# Nanobody contacts with a streptococcal PTS system transporter subunit IIA

This site on PTS system transporter subunit IIA from Streptococcus poses a mixed chemical problem. Aliphatic side chains lie among charged and polar groups on its helices, strands and loops, and a binder must accommodate both. The structures and binding effects described here are computed, not measured.

Target sequence: MKNDDVGIYLEQPLTDKKSALKFLYDNCNIKDHISHNFFLENLEKREKQGSIEIAEGVILPHFEHEALTRTKIIIIRPLESIKNWSSTISKVDLVIALLYKAGDSLNEIKMLMKMLAKDSVIESLKNEEIEIVNQIIRSKLCK

Starting nanobody: QVQLVESGGGLVQPGRSLRLSCAASGYTISGAIMAWYRQAPGKQRELVASIDFYGVTIYADSVKGRFTISRDNGKNTVYLQMNSLKPEDTAVYYCNVKGSGYWGQGTQVTVSS

Here is the predicted structure of the unmutated complex.
């Protein structure tokens, strides 16, 4: 996938779920095709179907739609942990959002999921500086 | 209320096979990352295999090529096919929704001649 299909936003001053999801919506270039309310409702419906938490304090919201122009991966690390995301997720340190255009190849998403299965990768994404986070993510996904 | 119930464990001879099942209730697994962990006496719990909602599988090196994780979303069930079992595979096997506090009670697998 191209460099512009991956967004990395660290140290963001986002304090709650609403502000984090608004930031995600504003930064994935979908406003022309997908309304803010539809986006939120879709993510909430998905969250009710099963946990989006993939590691302690790490969530993977995913949005799938044919109206997306391209598959995108958006990484957001808030400045401070977001508390009480849901009844089952008490804190969020890292958001890894998948915006999957229906019909696209799953190869890059599958590669990302293999990376995230490693605890050392999760720890680096939570704690390392932007240069290292870029290296981890873009070196595998943006070739 | 969420329950994960493992079954299919037992005592088997080396080289034989077992199939573990994990039936979920009160929780829909289709959107989740499901995993099998194991814990031998005196050892830390270790990841054996995981399967995500896109079907991407991860295996511990010690089981790669011998074990296969699969899911049946229609039955809300995850499986672990364990072939060519070895004495070092002896452990309690646990089903887990990865990243959550939802764990099964475990099923004992004992591989002994």
């Amino acid at each position: 996938m191209k460099n512009d299909d991956v967004g990395i936003y660290l140290e963001q001053p986002l304090t709650d779920k609403k502000s984090a999801l608004k930031f995600l919506y504003d930064n994935c270039n979908i406003k022309d095709h997908i309304s803010h309310n539809f986006f939120l409702e879709n993510l909430e419906k998905r969250e009710k179907q099963g946990s989006i938490e993939i590691a302690e304090g790490v969530i993977l919201p995913h949005f799938e739609h044919e109206a997306l122009t391209r598959t995108k991966i958006i990484i957001i690390r808030p400045l401070e942990s977001i508390k009480n995301w849901s009844s089952t997720i008490s804190k969020v340190d890292l958001v890894i959002a998948l915006l999957y255009k229906a019909g696209d190849s799953l190869n890059e998403i599958k590669m990302l999921m293999k990376m995230l299965a490693k605890d050392s990768v999760i720890e680096s994404l939570k704690n390392e500086e932007i240069e290292i986070v870029n290296q981890i993510i873009r070196s595998k996904l943006c070739k | 209320q969420v329950q994960l119930v493992e079954s299919g464990g037992g005592l088997v001879q080396p080289g034989r096979s077992l199939r573990l099942s994990c039936a979920a209730s009160g929780y829909t697994i289709s959107g989740a990352i499901m995993a099998w962990y194991r814990q031998a006496p005196g050892k830390q719990r270790e990841l054996v295999a995981s399967i995500d909602f896109y079907g991407v599988t991860i295996y511990a090196d010690s089981v790669k090529g011998r074990f296969t994780i699969s899911r049946d979303n229609g039955k809300n069930t995850v499986y672990l096919q364990m072939n060519s079992l070895k004495p070092e595979d002896t452990a309690v096997y646990y089903c887990n929704v990865k990243g959550s506090g939802y764990w099964g009670q475990g099923t004992q697998v004992t591989v002994s001649s």

Numbering is sequential along each chain, without an antibody scheme. Every mutation is made in the binder, on the running best, which is initially the starting nanobody.

## CDR1 and the flanking contacts

Round 1 changes Gly31, whose backbone hydrogen-bonds to target Arg46, to Trp. Against the target, this form is predicted to perform on a par with the running best, and it is not kept. Trp31 retains that bond, lies against target Arg46 and His62, and hydrogen-bonds to target Gln49, all without evident benefit.

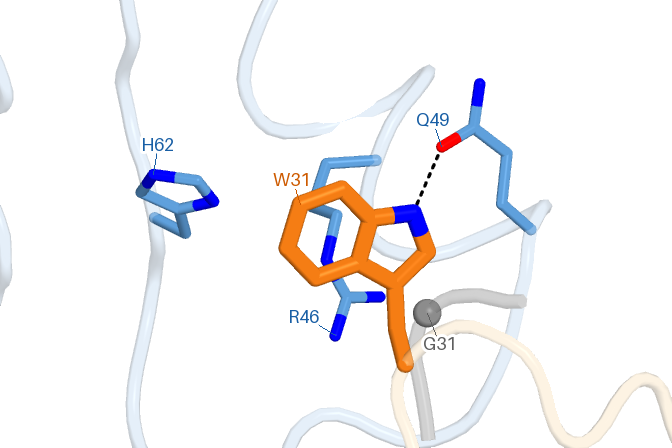
Gly31 to Trp beside target Arg46, Gln49 and His62, with the old side chain gray, the new one orange and target residues blue. These views use one predicted model apiece and draw its polar contacts as dashes; the text follows the consensus of the predictions, so the two can differ.

Round 2 combines Thr28 to Ser, Ile58 to Trp and Gly99 to Ala. Thr28 grazes target Gln49 and Gly50, Ile58 rests on target Lys114 and Ala117, and Gly99 skims target Glu53, Ile54 and Ala55. Predicted affinity decreases, and the variant is dropped. No reliable binding geometry emerges; the bulky indole may fit poorly, but its effect is not isolated.

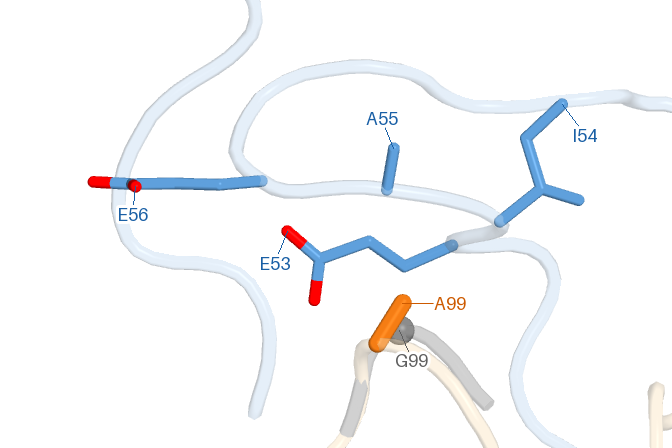
Gly99 to Ala near target Glu53, Ile54, Ala55 and Glu56.

## CDR2 and the CDR3 backbone contacts

Round 3 makes Tyr54 to Leu, Val56 to Ile and Lys98 to Arg. Tyr54 contacts target Leu106 and Ile109, Val56 meets target Lys110 and Lys114, and Lys98 only brushes target Glu53, Ile54 and Ala117. Binding is expected to increase, and this variant becomes the running best. Leu54 and Ile56 both meet target Ile109, while Arg98 lies against target Ile54 and hydrogen-bonds to the backbone there and at Leu116. Aliphatic packing and the guanidinium's multiple donors could both contribute.

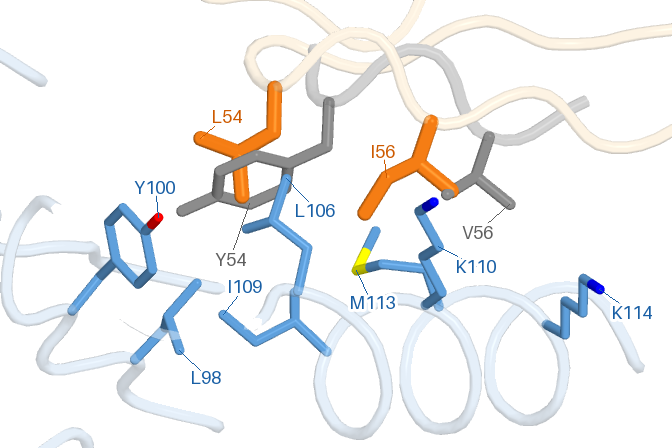
Tyr54 to Leu and Val56 to Ile near target Leu106, Ile109, Lys110 and Met113.

Round 4 introduces Tyr27 to Thr, Thr28 to Glu and Arg98 to Met. Tyr27 hydrogen-bonds to the backbone of target Ser51, Thr28 grazes target Gln49 and Gly50, and Arg98 makes the bonds just described. Carrying these mutations, the binder is predicted to bind far worse and is discarded. Its placement is uncertain. Met cannot donate side-chain hydrogen bonds and Thr lacks tyrosine's reach, so two polar attachments may disappear together.

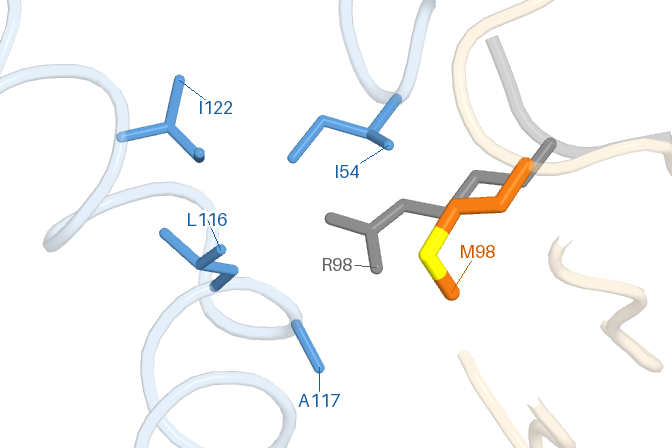
Arg98 to Met near target Ile54, Leu116, Ala117 and Ile122.

Round 5 changes Asp52, in marginal contact with target Met113, to Ala. Next to the running best, this variant binds better in the model and replaces it. Ala52 is equally peripheral, but binder Phe53 gains target Leu98 and Met113, and binder Ser30 bonds to the backbone of target Gln49, although binder Leu54 loses target Ile109. The benefit seems indirect and may depend on how the surrounding loops sit.

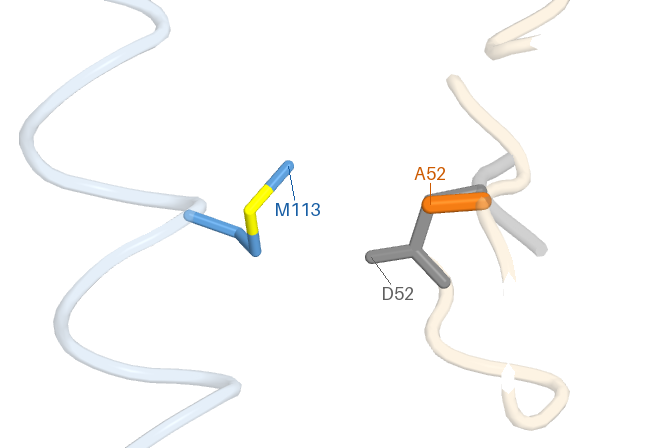
Asp52 to Ala beside target Met113.

## CDR3 and CDR1 along the target's loop

Round 6 changes Gly99, which skims target Glu53, Ile54 and Ala55, to Gln. Computed binding strength shrinks sharply, so glycine stays. Gln99 presses against target Ile54 and Ala55, while binder Ser30 and Gly31 lose their bonds to the backbone of target Gln49. In this setting, the added side chain appears to displace CDR1.

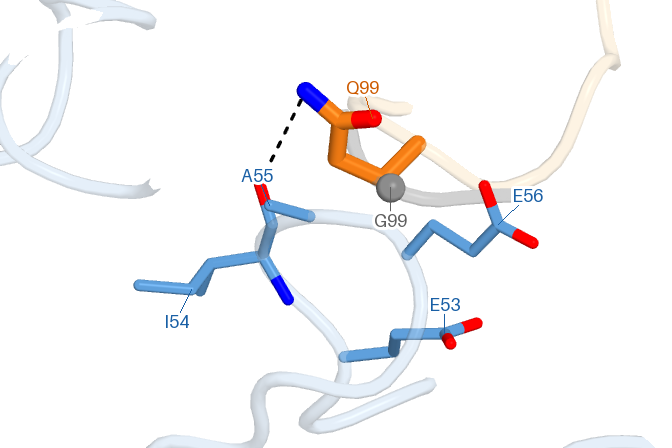
Gly99 to Gln near target Glu53, Ile54 and Ala55.

Round 7 combines Gly31 to Asn, Ile33 to Gln and Gly99 to Pro. Gly31 shares a backbone hydrogen bond with target Gln49, Ile33 contacts target Ile54, and Gly99 lies lightly against the same loop. This form is predicted to perform far worse than the running best and is set aside. Asn31 adds bonds to target Arg46 and Gln49, and Pro99 fits against the loop, but Gln33 only grazes target Ile54. Binder Tyr27 and Arg98 lose their backbone partners at target Ser51 and Ile54, which may outweigh the additions.

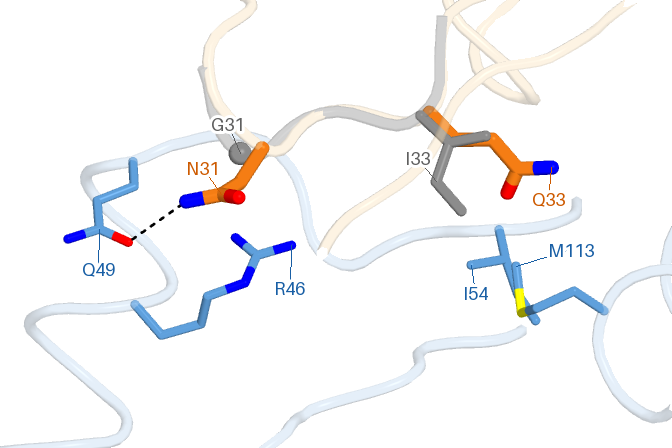
Gly31 to Asn and Ile33 to Gln near target Arg46, Gln49, Ile54 and Met113.

Round 8 makes Gly31 to Asp, Thr57 to Gln and Gly99 to Arg. Both glycines begin as in round 7, and Thr57 brushes target Lys110. Predicted affinity decreases steeply, and nothing is retained. Asp31 forms a salt bridge with target Arg46 and a hydrogen bond with target His62, whereas Gln57 finds no stable partner and Arg99 only grazes target Glu53. These contacts do not explain the loss.

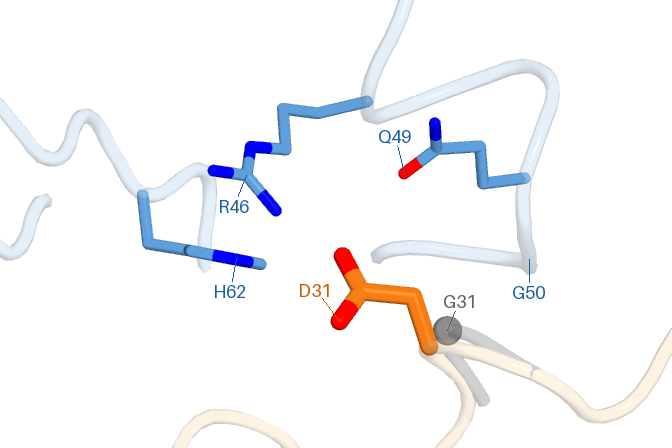
Gly31 to Asp near target Arg46, Gln49, Gly50 and His62.

## CDR2 and the hydrophobic surface

Round 9 changes Phe53, seated against target Leu60, His62, Leu98 and Met113, to Trp. Binding is expected to decrease, and Phe53 remains. Trp53 keeps these partners and adds a hydrogen bond to target His62. The contacts give no clear cause, though the larger ring may suit the space less well.

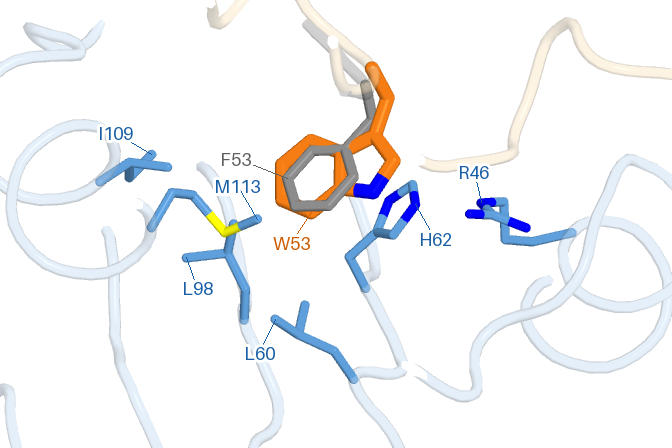
Phe53 to Trp among target Leu60, His62, Leu98 and Met113.

Round 10 shortens Ile58, now against target Met113 and Lys114, to Val. Carrying this mutation, the binder is modelled to bind like the running best, which stays unchanged. Val58 reaches the same partners, suggesting that either branched aliphatic side chain suffices.

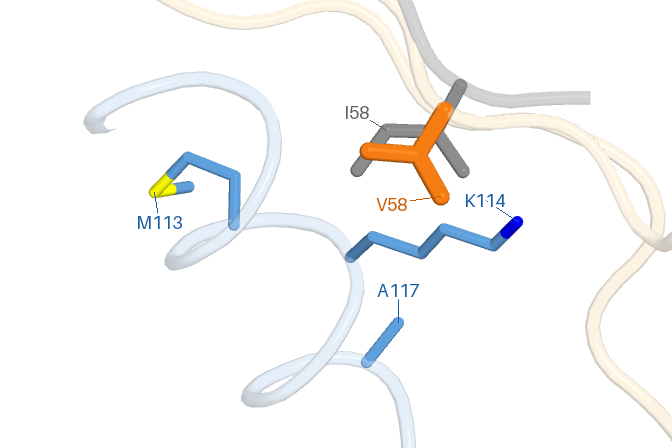
Ile58 to Val near target Met113, Lys114 and Ala117.

## CDR2 together with CDR3

Round 11 combines Ala52 to Asp, Gly99 to Gln and Ser100 to Gly. Ala52 grazes target Met113, Gly99 skims target Glu53 to Ala55, and Ser100 has no consistent partner. Next to the running best, this variant is predicted to bind far better, and it takes over.

Asp52 remains peripheral. Gln99 now lies against target Ser51 and Ile52, and Gly100 forms a backbone-to-backbone hydrogen bond with target Glu53. Binder Tyr27 gains target Arg46, Gly50 and Ser51, while the bonds from binder Ser30 and Gly31 to target Gln49 disappear. Glycine's flexibility may let CDR3 settle differently, which would reconcile this result with round 6, although the restored Asp52 could also matter.

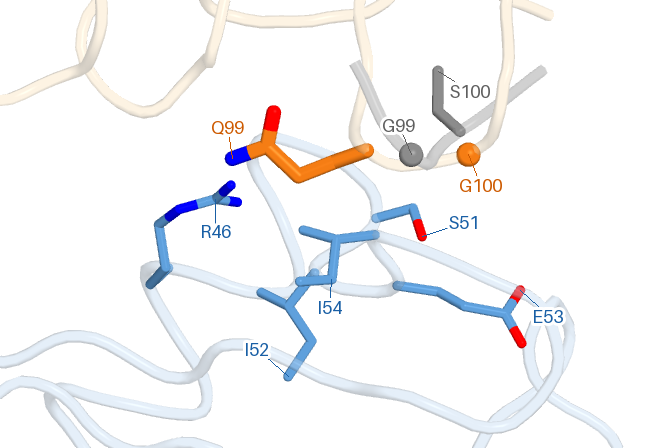
Gly99 to Gln and Ser100 to Gly near target Ser51, Ile52 and Glu53, with the old binder laid onto the new pose.

Round 12 introduces Phe53 to Leu, Ile58 to Arg and Gly100 to Arg. Phe53 and Ile58 flank target Met113, and Gly100 bonds to target Glu53. Computed binding strength shrinks greatly, and the variant is rejected. No dependable complex is obtained. Plausible causes include lost aromatic packing, a positive charge beside target Lys114 and a less flexible CDR3.

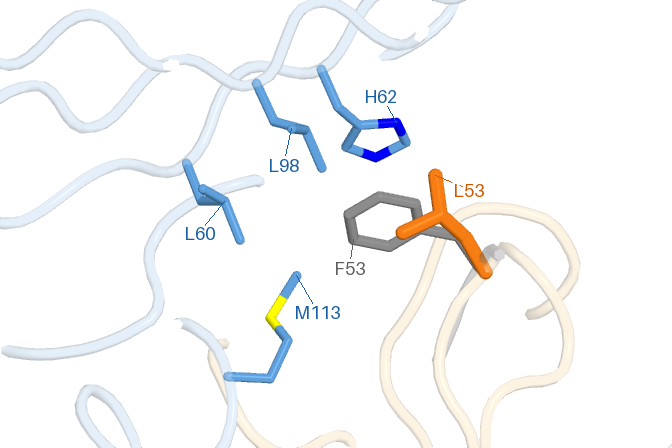
Phe53 to Leu near target Leu60, His62, Leu98 and Met113, with the variant laid onto the earlier design's pose.

Round 13 makes Ile58 to Ala, Arg98 to Ser and Gly100 to Val. The old residues engage target Met113 and Lys114, Ile54 and Leu116, and Glu53, respectively. This form is predicted to perform far worse and is not carried forward. Its orientation is unresolved. Ala and Ser are probably too short for the former contacts, and Val may restrict the backbone, but their effects cannot be separated.

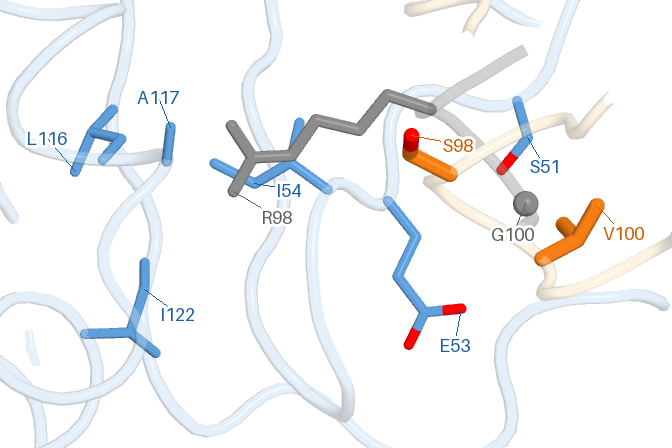
Arg98 to Ser and Gly100 to Val near target Glu53, Ile54 and Leu116.

## CDR1 between nonpolar and polar neighbours

Round 14 changes Ile33, lightly touching target Ile54, Leu60 and Met113, to Glu. Predicted affinity decreases markedly, so Ile33 stays. The variant cannot be placed with confidence. A carboxylate among these nonpolar residues would probably shed water without finding a compensating partner.

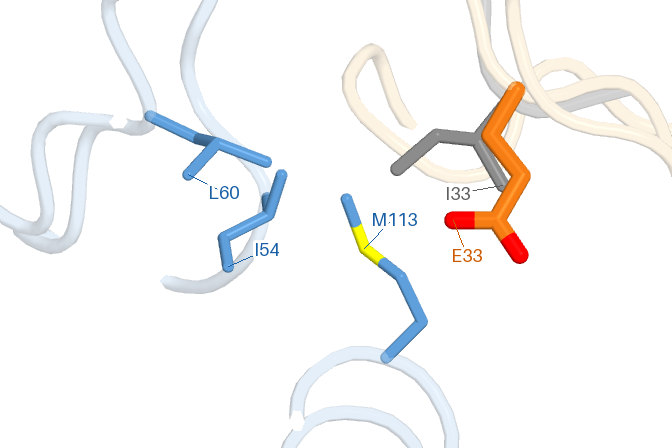
Ile33 to Glu near target Ile54, Leu60 and Met113, with the variant laid onto the earlier design's pose.

Round 15 combines Gly31 to Asn, Ile33 to Leu and Gln99 to Phe. The Gly31 backbone bonds to target Arg46 and His62, Ile33 borders the nonpolar cluster, and Gln99 contacts target Ser51 and Ile52. Binding is expected to decrease substantially, and the running best stands. Without a trustworthy structure, the cause remains open.

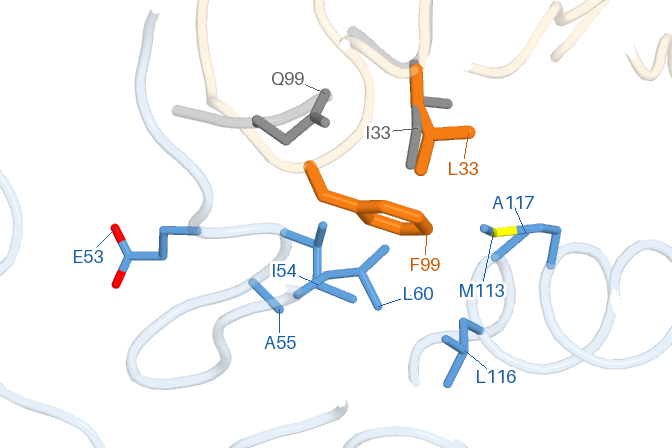
Gln99 to Phe and Ile33 to Leu near target Glu53, Ile54, Leu60 and Met113, with the variant laid onto the earlier design's pose.

Round 16 changes Gly31, bonded through its backbone to target Arg46 and His62, to Met. Carrying this mutation, the binder is predicted to bind worse and is not adopted. Met31 keeps the Arg46 bond and lies against target Arg46 and Gln49, but the His62 bond is absent. That loss is a likelier explanation than size alone, since Trp was tolerated in the starting design.

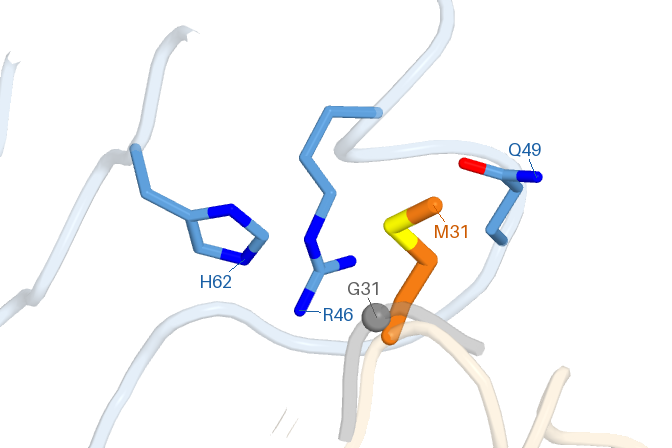
Gly31 to Met beside target Arg46, Gln49 and His62.

## What the predictions favor

The overall best is the round 11 design, predicted to bind far better than the start, with a confidently modelled interface. It carries Tyr54 to Leu, Val56 to Ile, Lys98 to Arg, Gly99 to Gln and Ser100 to Gly.

Final sequence: QVQLVESGGGLVQPGRSLRLSCAASGYTISGAIMAWYRQAPGKQRELVASIDFLGITIYADSVKGRFTISRDNGKNTVYLQMNSLKPEDTAVYYCNVRQGGYWGQGTQVTVSS

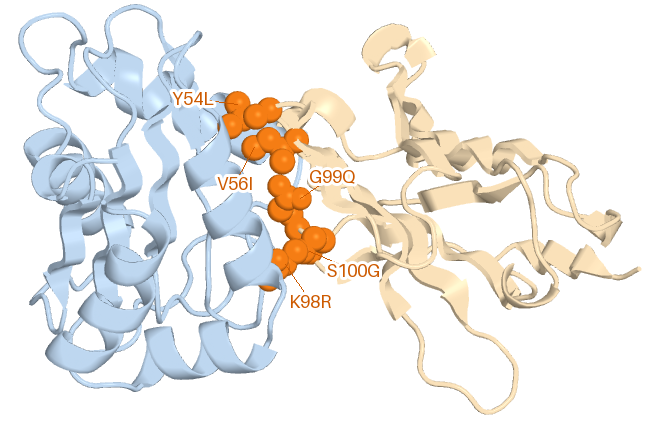
The final complex, with the target pale blue, the binder pale orange and side chains that differ from the start as orange spheres.

The predictions favor a hydrophobic CDR2. Binder Phe53 sits among target Leu60, His62, Leu98 and Met113, while aliphatic side chains at binder positions 54, 56 and 58 cover the helical surface from target Leu106 to Lys114. Val can serve at 58, and nearby position 33 appears to need a nonpolar residue.

The polar attachments rely largely on backbone. Binder Arg98 reaches the main chain of target Ile54 and Leu116, and Gly100 pairs with target Glu53, with Gln99 favored only alongside Gly100 and Asp52. In CDR1, Tyr27 and Gly31 hold target Arg46, Ser51 and His62.

The predictions discourage Glu at binder position 33, Trp at 53, Met at 31, and combinations that remove Arg98 or Gly100. Added contacts, even a salt bridge, do not by themselves improve predicted binding.